# Reading an antibody interface with a YolD-like protein

The target is a YolD-like protein from Alkalihalobacillus, possibly a single domain of it: MNEHLKRGNLLWEGSRMFLPEHKEALLKQKEEEQKVPKPELDEQAFQEIGLVILDALNHTLPVRIDYWTLGNIKQAGGLVDRVNQREQQIHLETANGSLTLNFSDLINAELL

The starting binder is an antibody Fv: VH: EVQLQQSGPELVKPGASVKVSCKASGYTFDDLDMYWVKQNHGESLEWIAYIAAFIDKTFYNQKFQGKATVTLDKSSSTAFMHLNSLTSEDSAVYYCARYYKGREFWGQGTLVTVSA VL: QAVVTQESALTTSPGETVTLTCRSSTGLDGRRHFLNWVQEKPDHLFSGLIGVTNNRFPGVPARFSGSLTGDKAVLTITGAQTEDEAIYFCALRYGDTWVFGGGTKLTVL

A model of the two together, with the target as the first chain:
């Protein structure tokens, strides 16, 4: 961060649409416009997701999980390595490595 | 080796209650879920209940609602089944059982005898 | 509520191939349906054999195999041994429910 240079370049900043600061701000605005609120699921929906995850864990079955993270809905497939009841987390082994998900962020689970 | 160790046999009078325990040992589980099963005289099996700690839910076979109550003590890795208002029809062997990562585990059974 | 039906008894000889069948009133191949086979040996000694229709559990002899067609599940013992004399239950798990068949008593003479 170089705060000292801002005062001398007012005219330059006004005419420079391609400054790194401007490009970065535009990209952040696009990301914020694409974000979705966290879906609200009722208790029965979470129960059904949890039962699918337990089936996948207990019988070593591949599962596909839809989850919310940081304003985005993402999908991951893999094997459930463990669940942590106290932390309310699941640990999924995917093709891209281990993924830890909070149960409260889950939207859907489906055995493959 | 993972083991499910159940409490010993019970001889009780009609109308009494009994509490059967099932302790999981030999390996640490992040989650402890458990099925309870009754083996009747004629060797038939009936599912009683399923307790799923991860989702904090217990599911009962409708036939056993009001008869059985299952609970879990997470700190001791022990599941419990309480049977109330016992009659001679409740005389049976009771099992805890679990599936985990492609393996099936059964307790050794707890004989409950209800006799006047 | 599903009803799971098995043969009550079967007799075979050492070295023979025997098949045990299991049927459900609600079908066996639906989503979230898991069909297991469990062996009970004398003195209430229960051991899982097959999970998810045909997945043999670790340590189970290769002579045991499972298959499923429609509403019929089959446990096959290829080359039965005298130690296979036992009661065999099929169990259907779907959702939060577990339903057992009546068990098949296998005698090996």

The site combines a helical face (E43, F46, Q47, G50, L51, L54, D55, L57, N58, H59 and F103), a strand from D81 to N84, and loop residues T60, L61 and Q85. Binder residues are labelled heavy-chain or light-chain, and all others belong to the target. Numbering runs sequentially along each chain.

All structures and binding changes here come from computer modelling of the interface, not from measurement. Each variant is built on the running best and compared with it.

## Heavy-chain CDR-H3

Heavy-chain K101 forms a salt bridge with target D81, hydrogen-bonds to the backbones of D81, L57 and N58, and packs against L57 and D81. What does K101N do?

Result: A large predicted loss, and the model cannot place the binder reliably. Asparagine is short and neutral, so it probably can neither reach D81 nor complement its charge.

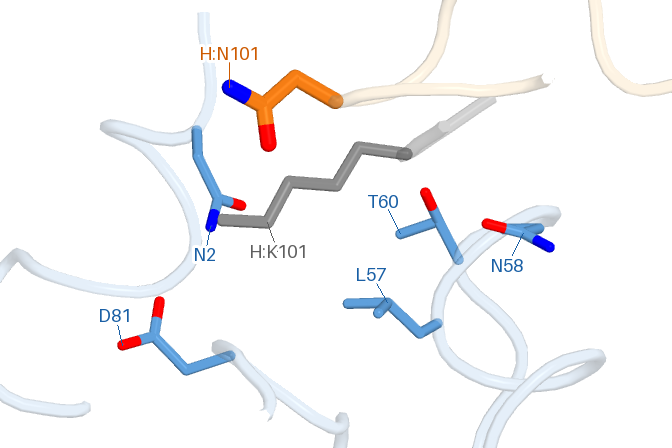
Heavy-chain K101N near target L57, N58, T60 and D81, with the old side chain gray, the new one orange and target residues blue. In every panel, a dashed line is a polar contact in that particular model; the text follows the consensus of the predictions, so the two can differ.

Heavy-chain R103 only grazes target N58. How does R103N fare?

Result: It comes out ahead in the prediction and becomes the running best. Asparagine grazes N58 just as arginine does, so the contacts do not explain the gain.

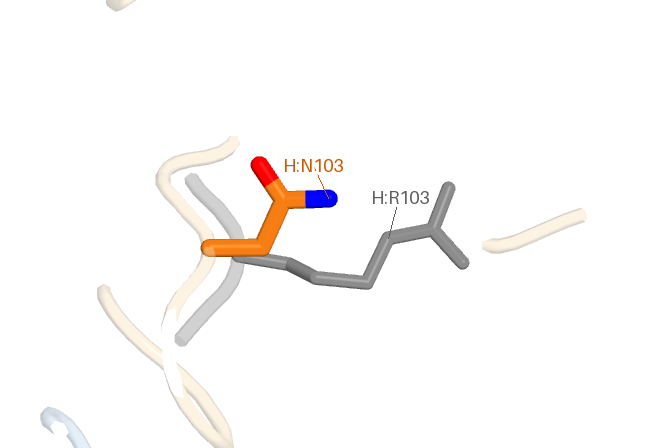
Heavy-chain R103N, with no target residue close enough to draw.

## CDR-H2 and the light-chain loops

Heavy-chain F54 nestles among target L54, V83, N84, Q85, Q88, I90 and F103, and its backbone hydrogen-bonds to Q88. What happens with F54Y?

Result: The variant underperforms badly in silico, with no trustworthy binding pose. Tyrosine adds only a hydroxyl, but this largely hydrophobic pocket may have neither room nor a partner for it.

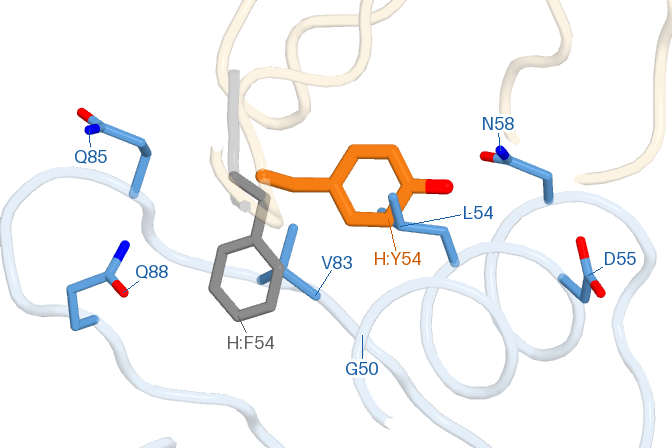
Heavy-chain F54Y laid onto the earlier pose, near target G50, L54, V83, Q85 and Q88.

Light-chain R93, in CDR-L3, makes a salt bridge with target D55 in the running best. What follows from R93S?

Result: The prediction puts it far behind and settles on no clear arrangement. Serine lacks both reach and charge, which likely leaves D55 without its partner.

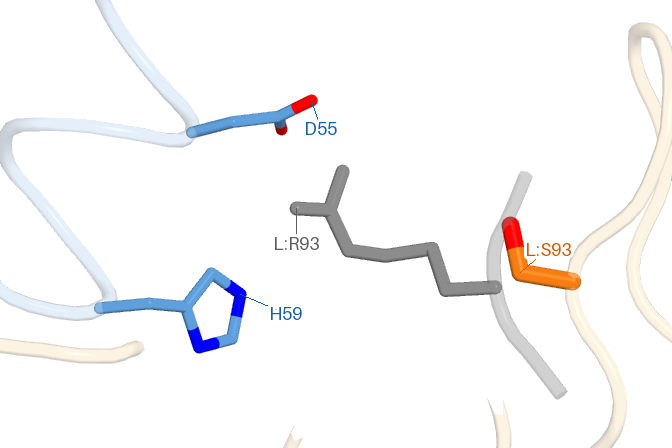
Light-chain R93S laid onto the earlier pose, near target D55 and H59.

Heavy-chain K57 forms a salt bridge with target E43. What is the effect of K57Y?

Result: A predicted gain, and the change is carried forward. Tyrosine packs against Q47 and L51. Heavy-chain F54 and I55 now both reach F46, and heavy-chain F54 adds G50 while leaving N84 and Q88. Closer packing along the helix seems to be worth more than this particular salt bridge.

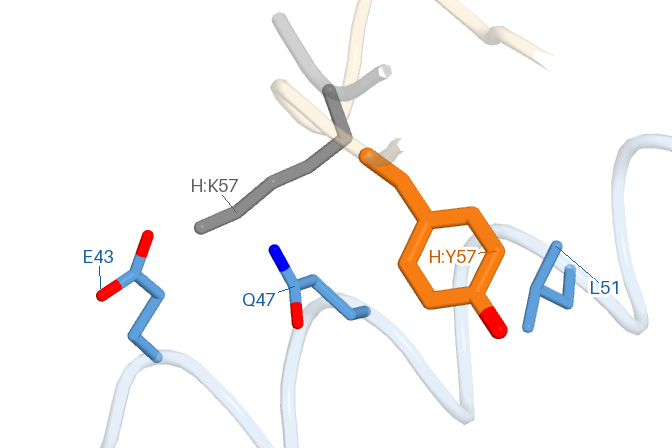
Heavy-chain K57Y beside target E43, Q47 and L51.

Heavy-chain F54 now rests on target F46, G50, L54, V83, Q85 and F103. Heavy-chain G102 makes backbone hydrogen bonds to N58 and T60, and light-chain R31 bonds to the backbone of L111. How does heavy-chain F54N + G102V + light-chain R31Y compare?

Result: It falls far behind in the prediction, without a dependable pose. Asparagine may fill the pocket poorly, valine may strain a backbone that suits glycine, and tyrosine may forfeit the L111 bond. These effects cannot be separated.

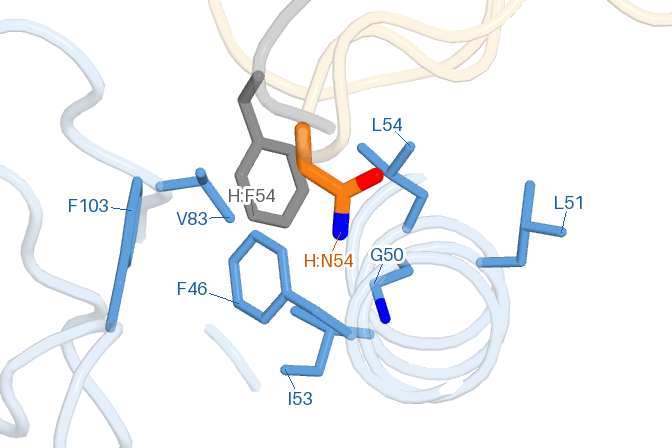
Heavy-chain F54N laid onto the earlier pose, near target F46, G50, L54, V83 and F103.

## Around the target helix

Heavy-chain Y50 lies at the edge of contact with target L51 and L54. Does Y50M matter?

Result: The predicted loss is large, and no convincing pose emerges. Such faint contacts do not account for it, though the ring may support the binder's own loops.

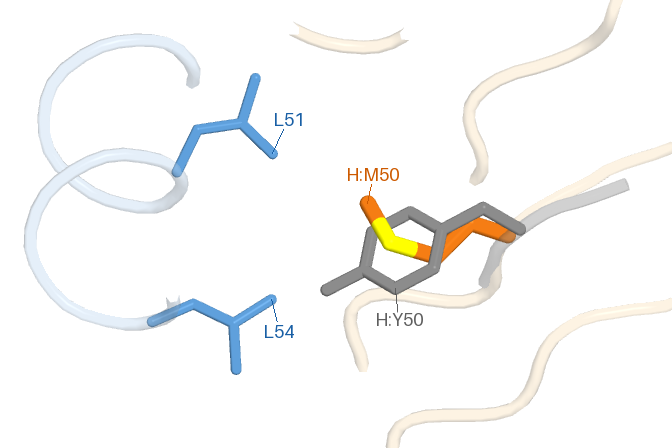
Heavy-chain Y50M near target L51 and L54.

Heavy-chain I55 packs against target F46, Q47, G50 and L51, with a backbone hydrogen bond to Q47. How does the isomeric change I55L perform?

Result: It underperforms by a wide margin in silico. Leucine keeps G50 and L51 and adds L54, but gives up F46 and Q47, and heavy-chain F54 also loses F46. Isoleucine branches closer to the backbone, a shape that apparently fits this helix better.

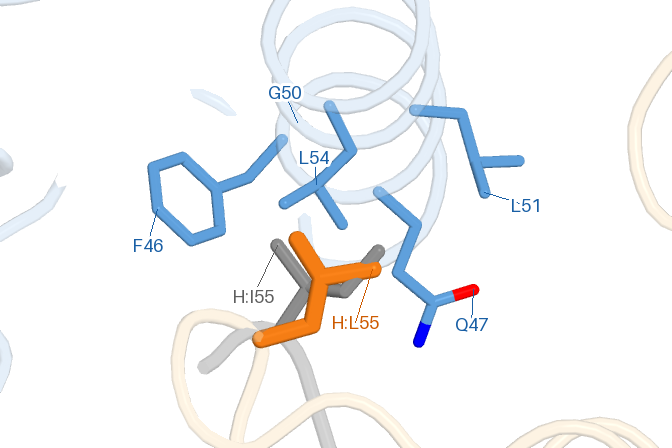
Heavy-chain I55L against target F46, Q47, G50, L51 and L54.

Heavy-chain D33, in CDR-H1, hydrogen-bonds to target N58. What comes of D33N?

Result: A large predicted loss. Asparagine merely brushes L54 and N58, and heavy-chain F54 slips off F46. A charged carboxylate is probably the better acceptor for the amide of N58.

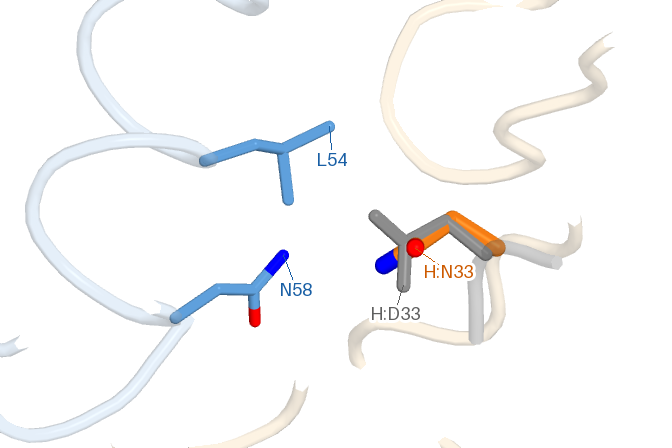
Heavy-chain D33N near target L54 and N58.

Heavy-chain D31 packs against target L57 and V83, and heavy-chain Y57 against Q47 and L51. Heavy-chain D56 sits near the like-charged E43 and bonds to Q47 through its backbone. Where does heavy-chain D31I + D56G + Y57D land?

Result: Far behind in the prediction, with a shifted pose. The isoleucine and glycine make no lasting contact, while the new aspartate hydrogen-bonds to Q47. Heavy-chain F54 loses Q85, and heavy-chain I55 loses F46 and its Q47 bond. Giving up the tyrosine packing plausibly contributes, but no change is isolated.

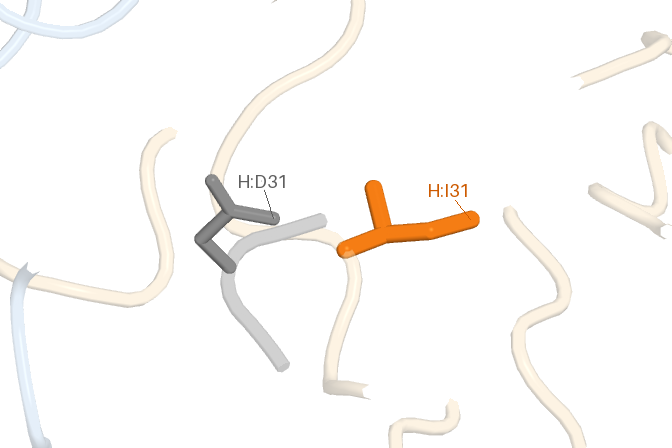
Heavy-chain D31I with the old binder laid onto the new pose and no target residue near enough to draw.

## The flanks of the site: H59 and Q85

Heavy-chain A52 barely meets target L54, heavy-chain Y99 packs against N58 and H59, and light-chain F34 covers D55, L61 and L111. What does heavy-chain A52I + Y99H + light-chain F34N do?

Result: The variant underperforms severely in silico and cannot be positioned with confidence. Isoleucine may crowd CDR-H2, or asparagine may suit the leucines poorly, but the cause is unresolved.

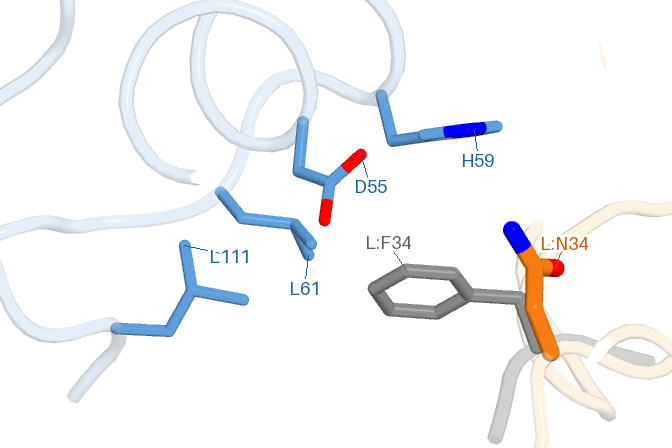
Light-chain F34N laid onto the earlier pose, near target D55, H59, L61 and L111.

Heavy-chain A53 makes a backbone hydrogen bond to target Q85. What is the outcome of A53Y?

Result: The model predicts a large loss. Tyrosine packs against Q85, but the bond disappears. Heavy-chain F54 trades F46 and Q85 for I53 and I90, and heavy-chain D33 trades its N58 bond for packing on L54. The bulky ring appears to push its neighbors out of register.

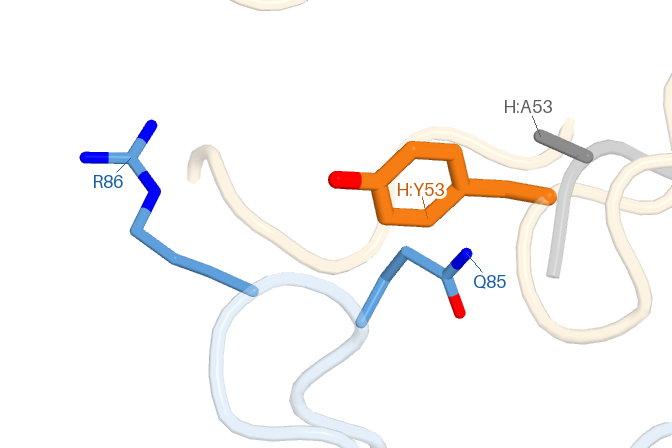
Heavy-chain A53Y beside target Q85 and R86.

Heavy-chain D31 still touches target L57 and V83, heavy-chain Y99 touches N58 and H59, and light-chain F34 touches D55, L61 and L111. How does heavy-chain D31S + Y99H + light-chain F34L fare?

Result: It outperforms the running best in silico and replaces it. Serine keeps only V83, and histidine keeps N58 and H59. Leucine packs against H59 instead, while light-chain V52 loses that contact. The contacts offer no clear reason for the gain, and no single change can be credited. Heavy-chain Y99H is evidently tolerable in this setting, which casts suspicion on heavy-chain A52I or light-chain F34N in the earlier combination.

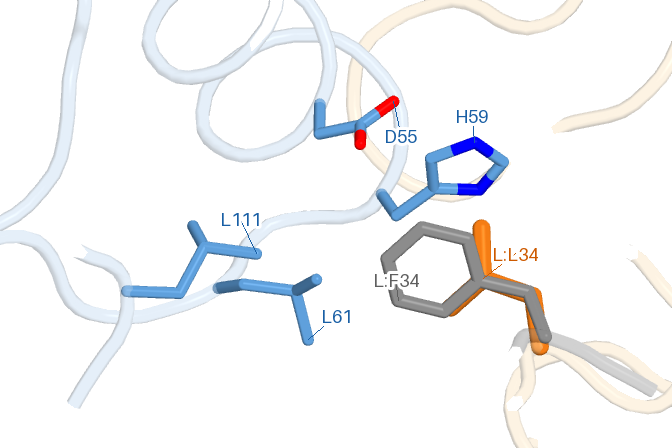
Light-chain F34L near target D55, H59, L61 and L111.

## The target strand and the loops facing it

Heavy-chain D30 forms a salt bridge with target R82, packs against R82 and N84, and shares a backbone hydrogen bond with Q85. What does D30E do?

Result: The prediction is essentially level, so aspartate stays. Glutamate keeps the salt bridge, the N84 packing and the Q85 bond, suggesting that either acid can serve.

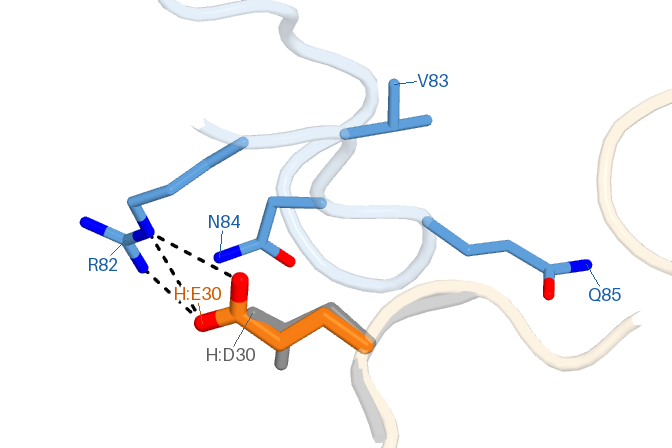
Heavy-chain D30E along target R82, V83, N84 and Q85.

With heavy-chain D30 paired to target R82, heavy-chain F54 in its pocket and heavy-chain G102 bonded to N58 and T60, what happens in heavy-chain D30Q + F54L + G102V?

Result: A large predicted loss, with no reliable pose. Lost charge, a smaller pocket residue and a stiffer loop could each contribute. Heavy-chain G102V again appears alongside a change to heavy-chain F54, so its own cost is unknown.

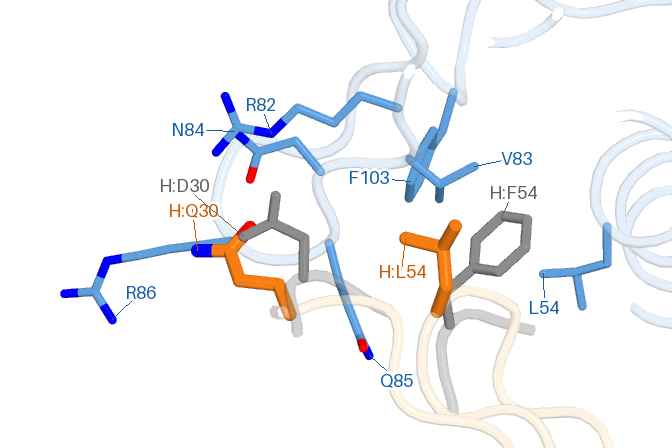
Heavy-chain F54L and D30Q laid onto the earlier pose, near target L54, R82, V83, Q85 and F103.

Heavy-chain D30 holds target R82, N84 and Q85, heavy-chain H99 packs against N58 and H59, and light-chain L34 rests on H59. How does heavy-chain D30N + H99S + light-chain L34D compare?

Result: It comes out behind in the prediction. Asparagine only skims R82 through Q85, serine keeps just N58, and the new aspartate finds no steady partner. Heavy-chain F54 also loses F46. The missing salt bridge and reduced packing on H59 may both matter.

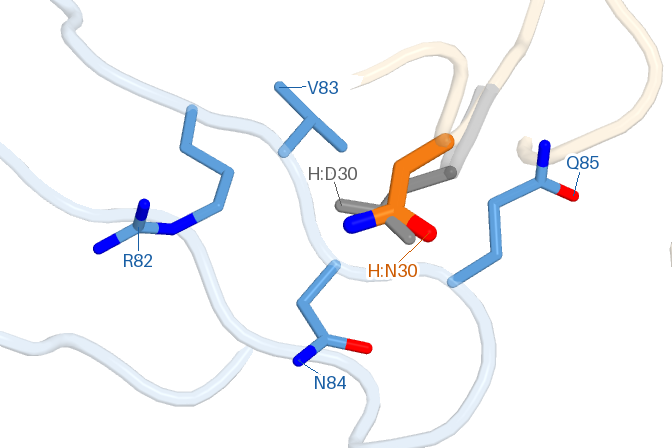
Heavy-chain D30N along target R82, V83, N84 and Q85.

Heavy-chain Y100 packs against target L57. What is the effect of Y100P?

Result: It underperforms heavily in silico. Proline only brushes N58, and neighboring heavy-chain K101 loses its backbone bonds to L57 and N58 and its packing on D81. Besides removing the aromatic ring, proline probably bends the loop out of alignment.

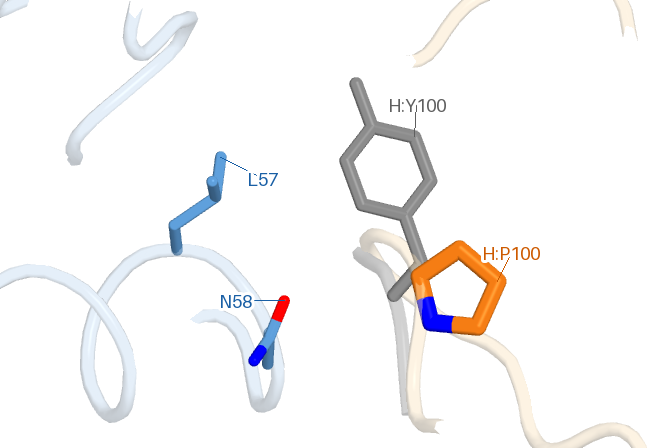
Heavy-chain Y100P near target L57 and N58.

## What this target wants

The best design carries heavy-chain D31S + K57Y + Y99H + R103N + light-chain F34L. It comes out far ahead of the start in the prediction, with a confidently modelled interface.

Its sequence is: VH: EVQLQQSGPELVKPGASVKVSCKASGYTFDSLDMYWVKQNHGESLEWIAYIAAFIDYTFYNQKFQGKATVTLDKSSSTAFMHLNSLTSEDSAVYYCARHYKGNEFWGQGTLVTVSA VL: QAVVTQESALTTSPGETVTLTCRSSTGLDGRRHLLNWVQEKPDHLFSGLIGVTNNRFPGVPARFSGSLTGDKAVLTITGAQTEDEAIYFCALRYGDTWVFGGGTKLTVL

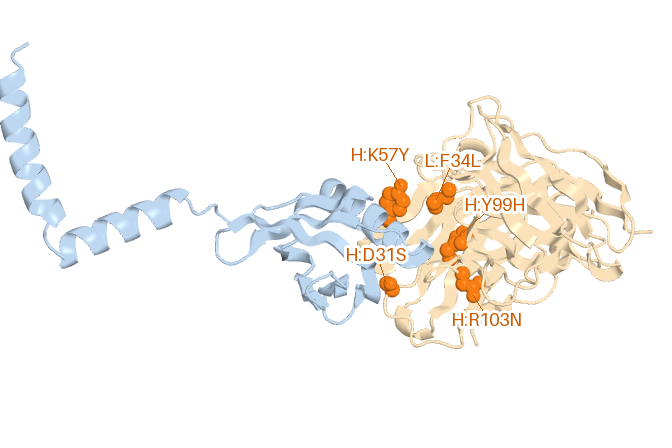
The whole final complex, with the target pale blue, the binder pale orange and side chains that differ from the start as orange spheres.

The predictions favor closely fitted packing along the target helix: phenylalanine at heavy-chain 54 between F46, L54, V83 and F103, isoleucine at heavy-chain 55, and tyrosine at heavy-chain 57 over Q47 and L51. They also favor keeping alanine at heavy-chain 53 and tyrosine at heavy-chain 50 and 100.

Around that core, they favor specific polar partners: heavy-chain K101 for target D81, light-chain R93 for D55, heavy-chain D33 for N58, and probably either acid at heavy-chain 30 for R82. The E43 salt bridge appears dispensable. Asparagine is preferred to arginine at heavy-chain 103, while heavy-chain S31, heavy-chain H99 and light-chain L34 are supported only as a set.

The predictions argue against neutralizing the favored charged partners, adding bulk at heavy-chain 53 or placing proline at heavy-chain 100. Even changes as modest as heavy-chain F54Y, I55L and D33N bring large predicted losses, so chemical similarity is a poor guide at the center of this interface.